The starting design is a 119-residue nanobody (VHH) against a ModE family transcriptional regulator from Sphingomonadaceae.

Target sequence: MSVATSGGAPRARLRTSARNQLYGMVTAIVHGPINAEVGLLVNDRIVIDALVTNTSVEALGLHPGGTAVALIKSSFITLLDDVPGLRLSARNLIGGTIVAIIEGPVESEVVVDIGEETELAAVVTTQSLKDMGLAIGRTTLAAFKASHVILATEA

Starting design: EVQLVESGGGVVQPGGSLRLSCAASGFLLSDHWNYWYRQAAGIERELIASIDQDDDTEYVDSVKGRFTISRDNSENTMYLQMNSLRAEDTGLYYCATTLRLNGQKVKVWGQGTLVTVSS

Predicted complex (target, then binder):
Amino acid sequence: MSVATSGGAPRARLRTSARNQLYGMVTAIVHGPINAEVGLLVNDRIVIDALVTNTSVEALGLHPGGTAVALIKSSFITLLDDVPGLRLSARNLIGGTIVAIIEGPVESEVVVDIGEETELAAVVTTQSLKDMGLAIGRTTLAAFKASHVILATEA
Amino acid sequence: EVQLVESGGGVVQPGGSLRLSCAASGFLLSDHWNYWYRQAAGIERELIASIDQDDDTEYVDSVKGRFTISRDNSENTMYLQMNSLRAEDTGLYYCATTLRLNGQKVKVWGQGTLVTVSS
Repeated sequence: MSVATSGGAPRARLRTSARNQLYGMVTAIVHGPINAEVGLLVNDRIVIDALVTNTSVEALGLHPGGTAVALIKSSFITLLDDVPGLRLSARNLIGGTIVAIIEGPVESEVVVDIGEETELAAVVTTQSLKDMGLAIGRTTLAAFKASHVILATEA
Repeated sequence: EVQLVESGGGVVQPGGSLRLSCAASGFLLSDHWNYWYRQAAGIERELIASIDQDDDTEYVDSVKGRFTISRDNSENTMYLQMNSLRAEDTGLYYCATTLRLNGQKVKVWGQGTLVTVSS
């Protein structure tokens, strides 16, 4: 099991099918009638938004200043060119540098270094990889929806 | 360019008070969530207080009732009033704001101001 880091002390990775595990500190919780938007500071710079039920906030004991882990399936991450002025309904947009590509015949895994020893893995079609010219050393934006982020806490 | 600058740190006796200031430039504090954090030696930086666009405030339990976050929008400055200070309040105090820069949600930090509560 590899050690995941989130800008603080290293933590053991959870056993899950989600390729991305980002430990962070809860910075904000905005309650709606049923759901809450939770901000999670990952490393000292990046804030990830997660949309979870109010019941989940209570059950997980989420509170500002507390620790949580964001779980994100690599297939839920969309890679984009950095186009100035681009507007997306996906609340999470994180820039980084491609550091690994594991190319398959139909789909490819692209690993993006988003700073401070934090990486995101995205799975894209191999045709998209080629059409976009994604390559190690190139910059890219990783986008994903707040509703696709699963939050977990240690019991 | 965006910038946060803290001031007001110093040495104070247990039970004393200090008021920290955080002046912002390049953006309006009133448009964003604003925070105070602190970091004691050898410990990870911890969130202690927040204020949002609607002036709603939150505090962690260890400072609740002793610390007050506030914002003066006309001066684009936020404050942390610290009362009943204890030795465990010693540390570097940082202000921070969550912004969207080119669609990316990021936290902007000040450089920190040192608070020492001498026992």

Every structure and binding effect described here is computed, not measured. Residues are numbered sequentially along each chain, without an antibody numbering scheme.

The binder leans mainly on CDR3. Its K105 and M-free stretch aside, the central feature is backbone pairing: binder K105 and K107 hydrogen bond to the main chain of V47 and R45 in a target strand. Binder R100 and K105 both form salt bridges with target D49, despite the nearby positive charge of target R91, and binder Q104 lies against target L93.

From CDR1, W33 and Y35 cover the target's T27, A28 and V30. The framework joins in too, with W109 on target L41, L47 on target P64 and G65, and E44 near the target's N-terminus. Each trial mutates the working design, meaning the best binder so far.

## Trial 1: T98H

With T98H in CDR3, the binder is predicted to bind more weakly than the starting design. The threonine only grazes target V47, and the histidine variant cannot be placed reliably on the target. A ring may be too bulky beside this strand, so T98 stays.

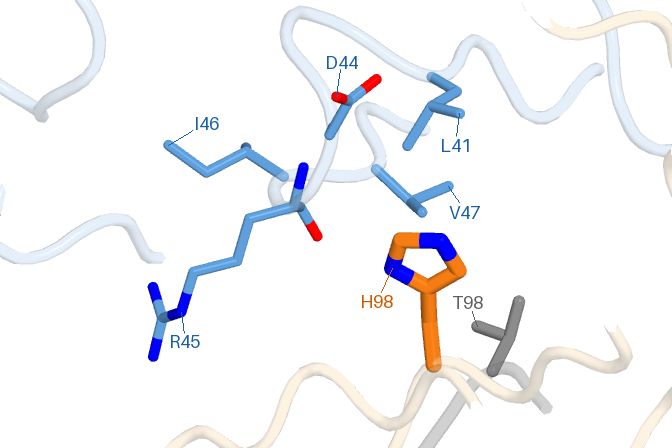
T98H laid onto the earlier pose, with the old side chain in gray, the new one in orange and target L41 and D44 to V47 in blue. These views use one predicted model apiece and draw its polar contacts as dashes; only those that persist from model to model count as bonds in the text.

## Trial 2: E58K

The sequence containing E58K is modelled as binding the target more loosely. This CDR2 glutamate makes only glancing contact with target P64, and reversing its charge leaves the binding mode uncertain. So slight a contact does not explain the loss.

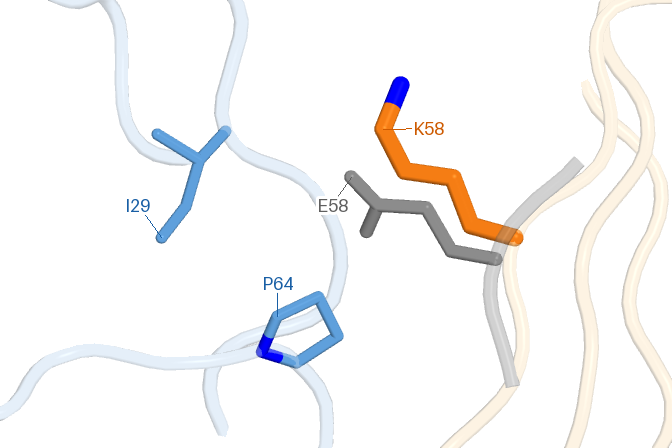
E58K with target I29 and P64.

## Trial 3: V106Q

After V106Q, the binder is expected to lose affinity relative to the working design. The valine rests against target R45, between the two CDR3 residues that pair with the target's backbone. Glutamine gives no dependable structure of the complex. Valine favors an extended backbone, which a flexible polar residue may support less well.

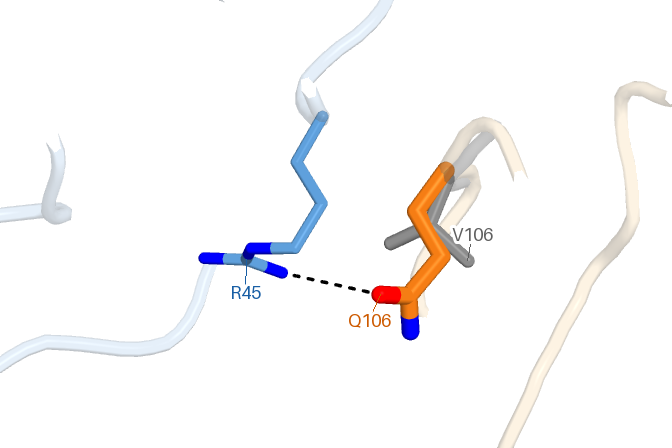
V106Q beside target R45.

## Trial 4: N102R

Against the target, N102R makes for a better predicted binder. Asparagine and arginine alike just brush target L93 from this CDR3 position, so the contacts at this stage do not account for the gain, although arginine adds reach and a positive charge. N102R enters the working design.

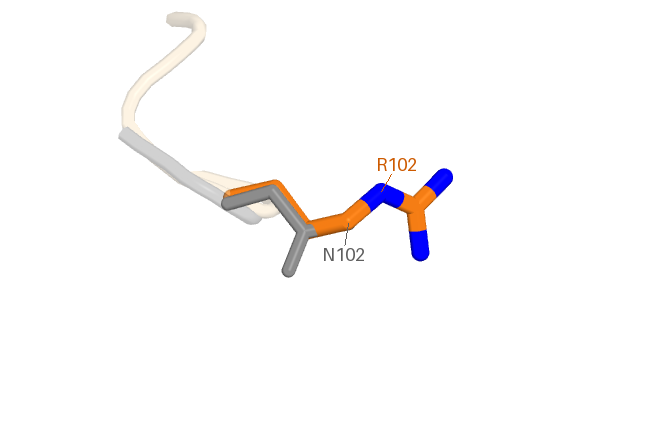
N102R, with no target residue near enough to draw.

## Trial 5: G103D

The G103D variant is predicted to bind far more weakly than the working design. This CDR3 glycine sits at the edge of target L93, and with aspartate the binder finds no convincing placement. The loop may need a backbone turn that glycine adopts easily, or there may be no room for a carboxylate beside the leucine.

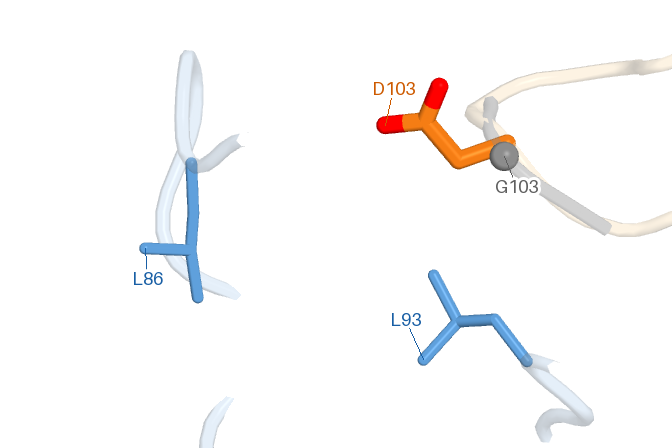
G103D with target L86 and L93.

## Trial 6: L101E

The sequence carrying L101E binds more loosely in the prediction. Neither side chain keeps a lasting contact with the target, and the variant falls behind even though binder L47 gains packing on target T27. The contacts leave this unexplained, though an effect on the shape or charge of CDR3 is possible.

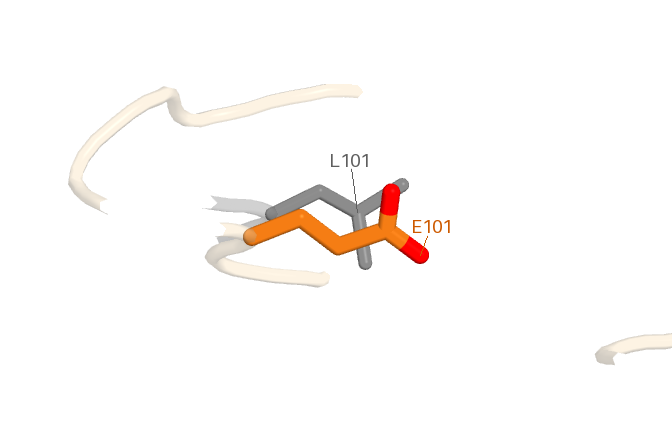
L101E, with no target residue within drawing range.

## Trial 7: W33Y

W33Y brings a computed loss in affinity. In CDR1, the tryptophan spans target A28 and V30, whereas tyrosine keeps only A28. The larger indole ring seems needed to cover both of these small nonpolar side chains, and W33 is retained.

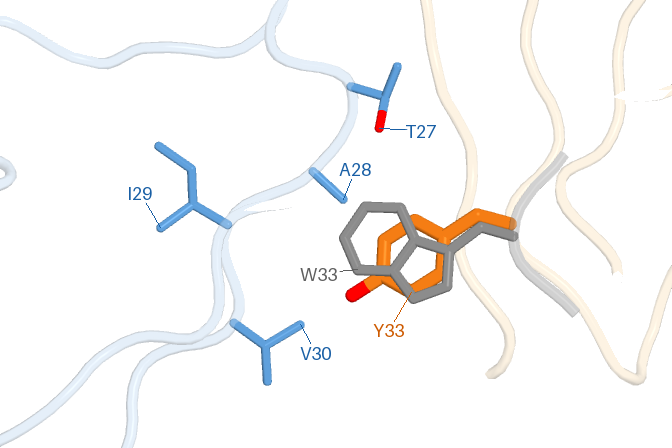
W33Y against the target stretch from T27 to V30.

## Trial 8: R100N

R100N makes for a much worse binder in the model. This CDR3 arginine forms a salt bridge with target D49 and a hydrogen bond to the backbone of target R91. The asparagine variant has no trustworthy placement. Short and neutral, asparagine cannot supply the salt bridge and probably cannot span the two sites.

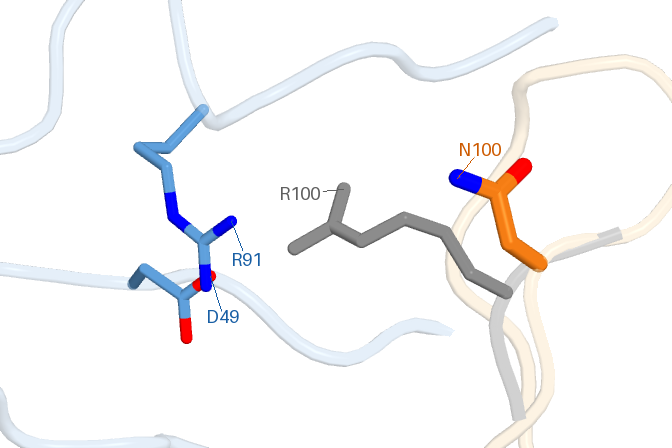
R100N with target D49 and R91.

## Trial 9: V106I

With V106I, the binder is predicted to bind about as strongly as the working design. Valine's packing on target R45 gives way to light contact with target R45 and V47. Set beside the glutamine result, this suggests that a nonpolar, beta-branched residue suits the position, while an extra carbon adds little. The working design keeps valine.

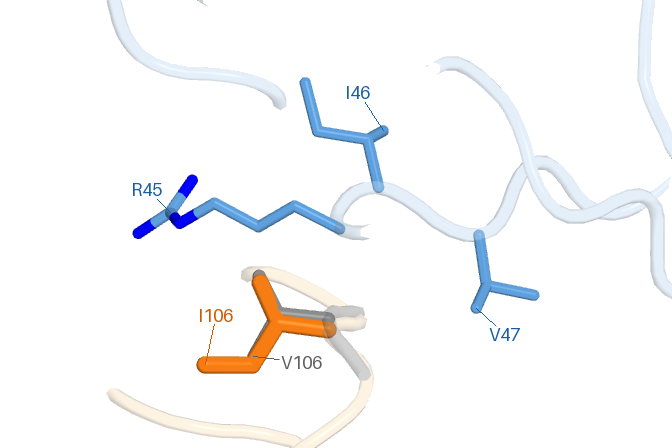
V106I alongside target R45, I46 and V47.

## Trial 10: T98Y

The sequence containing T98Y is computed to bind far more loosely. Threonine makes only marginal contact with target V47, yet tyrosine, like histidine before it, leaves the complex poorly defined. Both results point to limited room here, although neither provides a reliable structure that shows a clash.

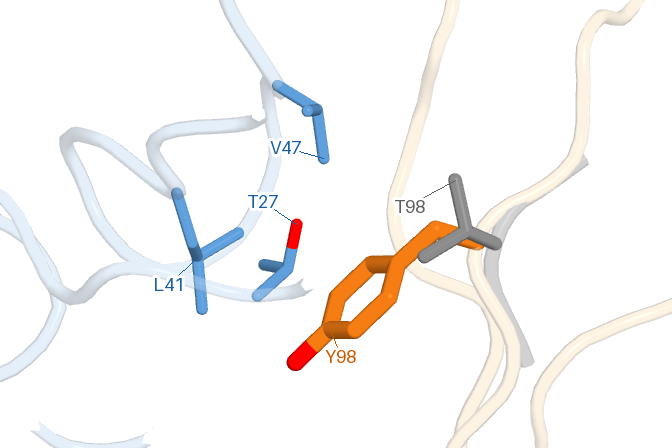
T98Y with target T27, L41 and V47.

## Trial 11: Q104I

After Q104I, a large loss in affinity is expected. The CDR3 glutamine lies on target L93 and hydrogen bonds to the backbone of target G95, while the isoleucine variant has no settled binding mode. Isoleucine both removes the amide and adds a branch next to the backbone, and this trial alone cannot separate those effects.

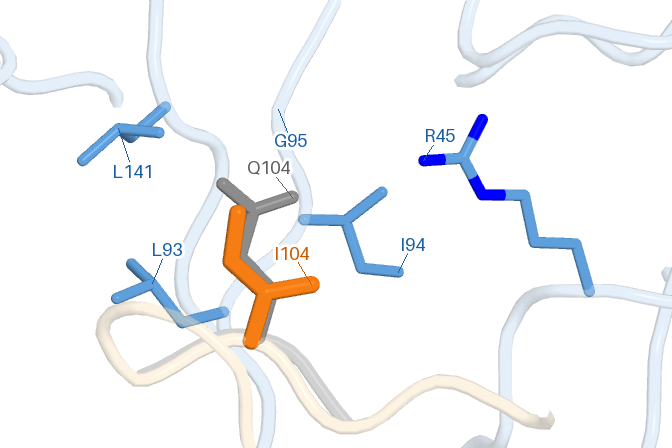
Q104I among target R45, L93, I94, G95 and L141.

## Trial 12: R100Y

Against the target, R100Y makes for a far worse predicted binder. Arginine's links to target D49 and the R91 backbone are again at stake, and again the variant cannot be positioned with confidence. Since a large neutral residue does no better at rescuing the design than a small one, the position probably needs positive charge as well as reach.

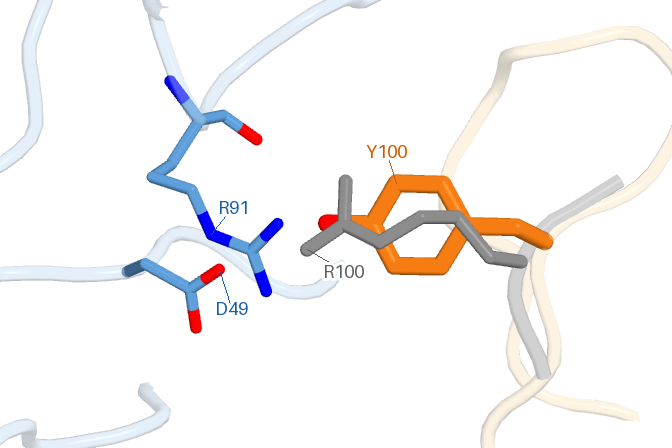
R100Y laid onto the earlier pose, with target D49 and R91.

## Trial 13: K107M

The K107M variant is predicted to bind far more strongly than the working design. The CDR3 lysine lies across target L41 and V47. Methionine keeps the L41 contact and the backbone hydrogen bond with target R45, though its packing on V47 drops away, as does that of binder V106 on target R45.

Added contacts therefore do not explain the gain. A likely reason is that lysine pays to bring its charge out of water near a nonpolar patch, while methionine offers a similar shape without that cost. K107M joins N102R in the working design.

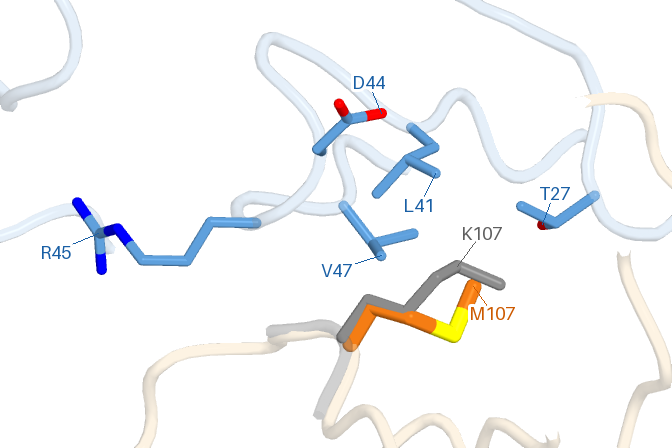
K107M with target T27, L41, D44, R45 and V47.

## Trial 14: Y35L

The sequence with Y35L is modelled as binding more loosely. The CDR1 tyrosine rests on target T27, which the shorter leucine hardly reaches. Binder Y37, V106 and M107 pick up packing on target M25, R45 and T27, respectively, but this apparently does not make up for the missing ring.

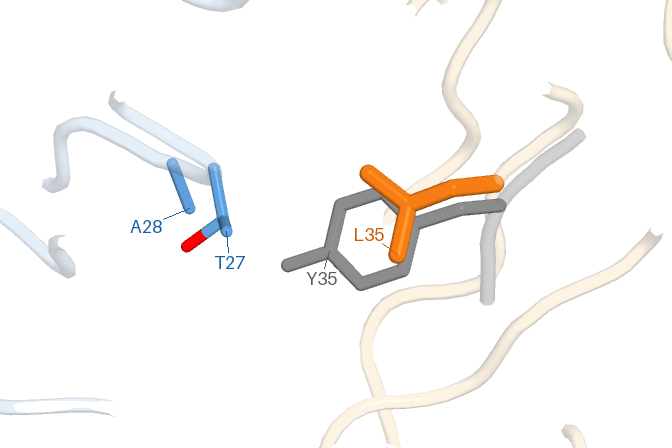
Y35L next to target T27 and A28.

## Trial 15: Q104M

After Q104M, predicted affinity is about level with the working design. Methionine gives up glutamine's hydrogen bond to target G95, keeps target L93 and adds packing on target I94. The hydrogen bond thus appears replaceable, perhaps because the added nonpolar contact offsets it. With no clear gain, Q104 stays.

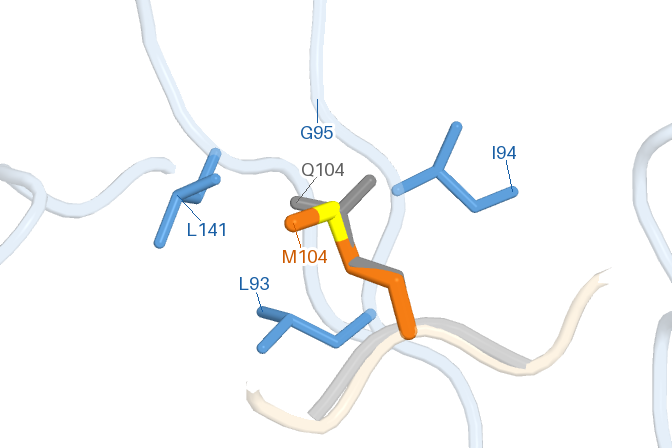
Q104M with target L93, I94, G95 and L141.

## Trial 16: R102P

R102P makes for a much worse binder by prediction. In the current working design, R102 forms a salt bridge with target D82, whereas proline holds no stable contact. Its neighbors change too: binder Q104 loses its packing on target L93, while binder G103 gains a backbone hydrogen bond with target G95 and binder V106 regains target R45. Both the lost charge pair and proline's constraint on the loop may contribute.

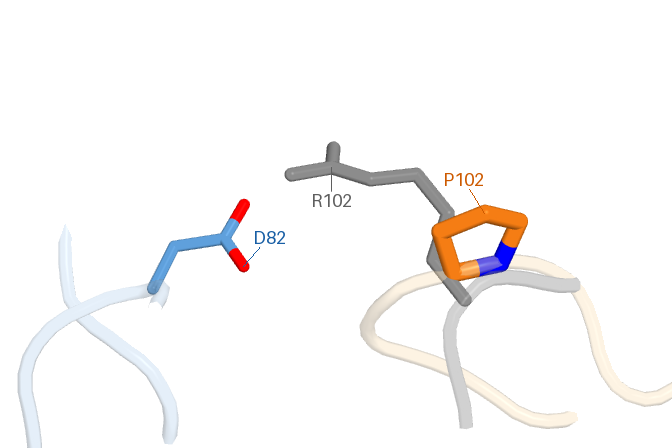
R102P with target D82.

## Trial 17: Q104L

With Q104L, the binder is expected to bind more weakly than the working design. Leucine loses the hydrogen bond to target G95 and contacts target L93 and I94, just as methionine does, so its partners alone do not explain the difference. Shape may: unbranched glutamine and methionine do best, leucine is worse, and isoleucine, branched nearest the backbone, shows the largest drop.

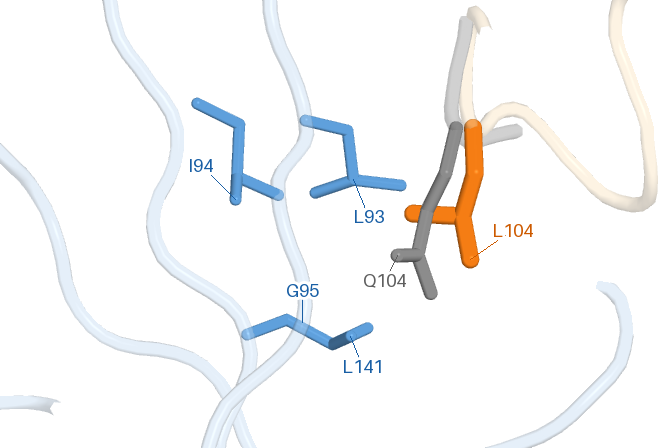
Q104L among target L93, I94, G95 and L141.

## Trial 18: D31E

The sequence containing D31E is computed to bind with essentially unchanged tightness. Neither acidic residue engages the target steadily from this CDR1 position, and new packing of binder Y37 on target M25 brings no evident benefit. The mutation is not carried forward.

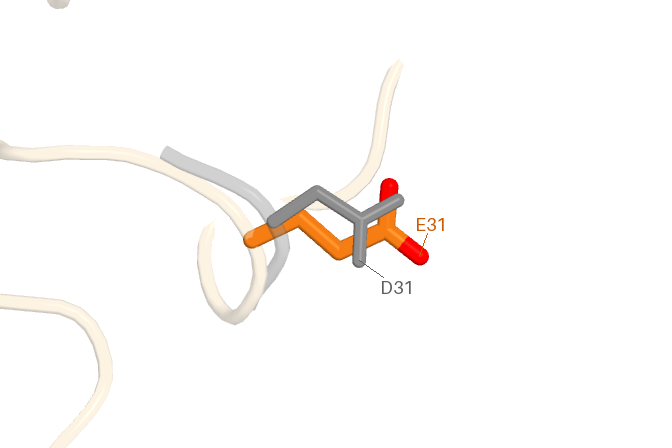
D31E, with no target residue close enough to show.

## The resulting design

The best design overall carries N102R and K107M: EVQLVESGGGVVQPGGSLRLSCAASGFLLSDHWNYWYRQAAGIERELIASIDQDDDTEYVDSVKGRFTISRDNSENTMYLQMNSLRAEDTGLYYCATTLRLRGQKVMVWGQGTLVTVSS

It is predicted to bind far better than the starting design, and its interface is modelled with confidence.

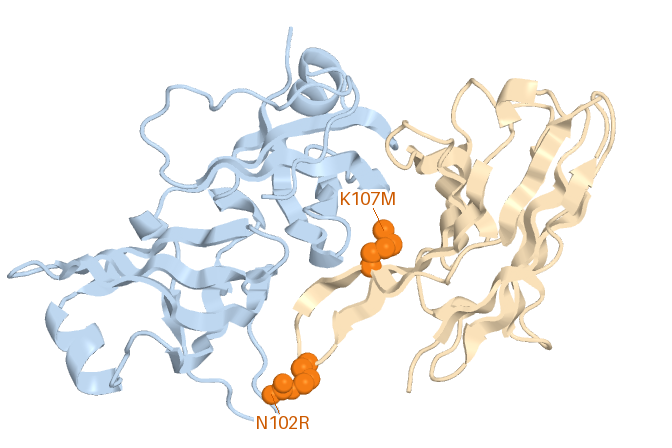
The whole final complex, with the target in pale blue, the binder in pale orange and the side chains from N102R and K107M as orange spheres.

## What this target wants

The predictions favor a CDR3 that pairs its backbone with the target strand at R45 and V47, through binder positions 107 and 105. Methionine is much preferred to lysine at 107, where it joins binder W109 on target L41. Positive charge is favored where it has an acidic partner: binder R100 and K105 at target D49, and binder R102 at target D82. In CDR1, the large aromatics W33 and Y35 are preferred over the target's T27, A28 and V30. The roles of binder K105, W109 and L47 rest on modelled contacts alone, since no trial mutates them.

Shape appears to matter along the rest of CDR3. The models favor a small residue such as threonine at 98, glycine at 103, unbranched glutamine or methionine at 104, and valine or isoleucine at 106.

They argue against rings at binder position 98, neutral replacements for R100, proline at 102, branching at 104, glutamine at 106, and smaller side chains at 33 or 35. Binder residues with little or no target contact also deserve caution, since E58K, L101E and G103D all lower predicted affinity.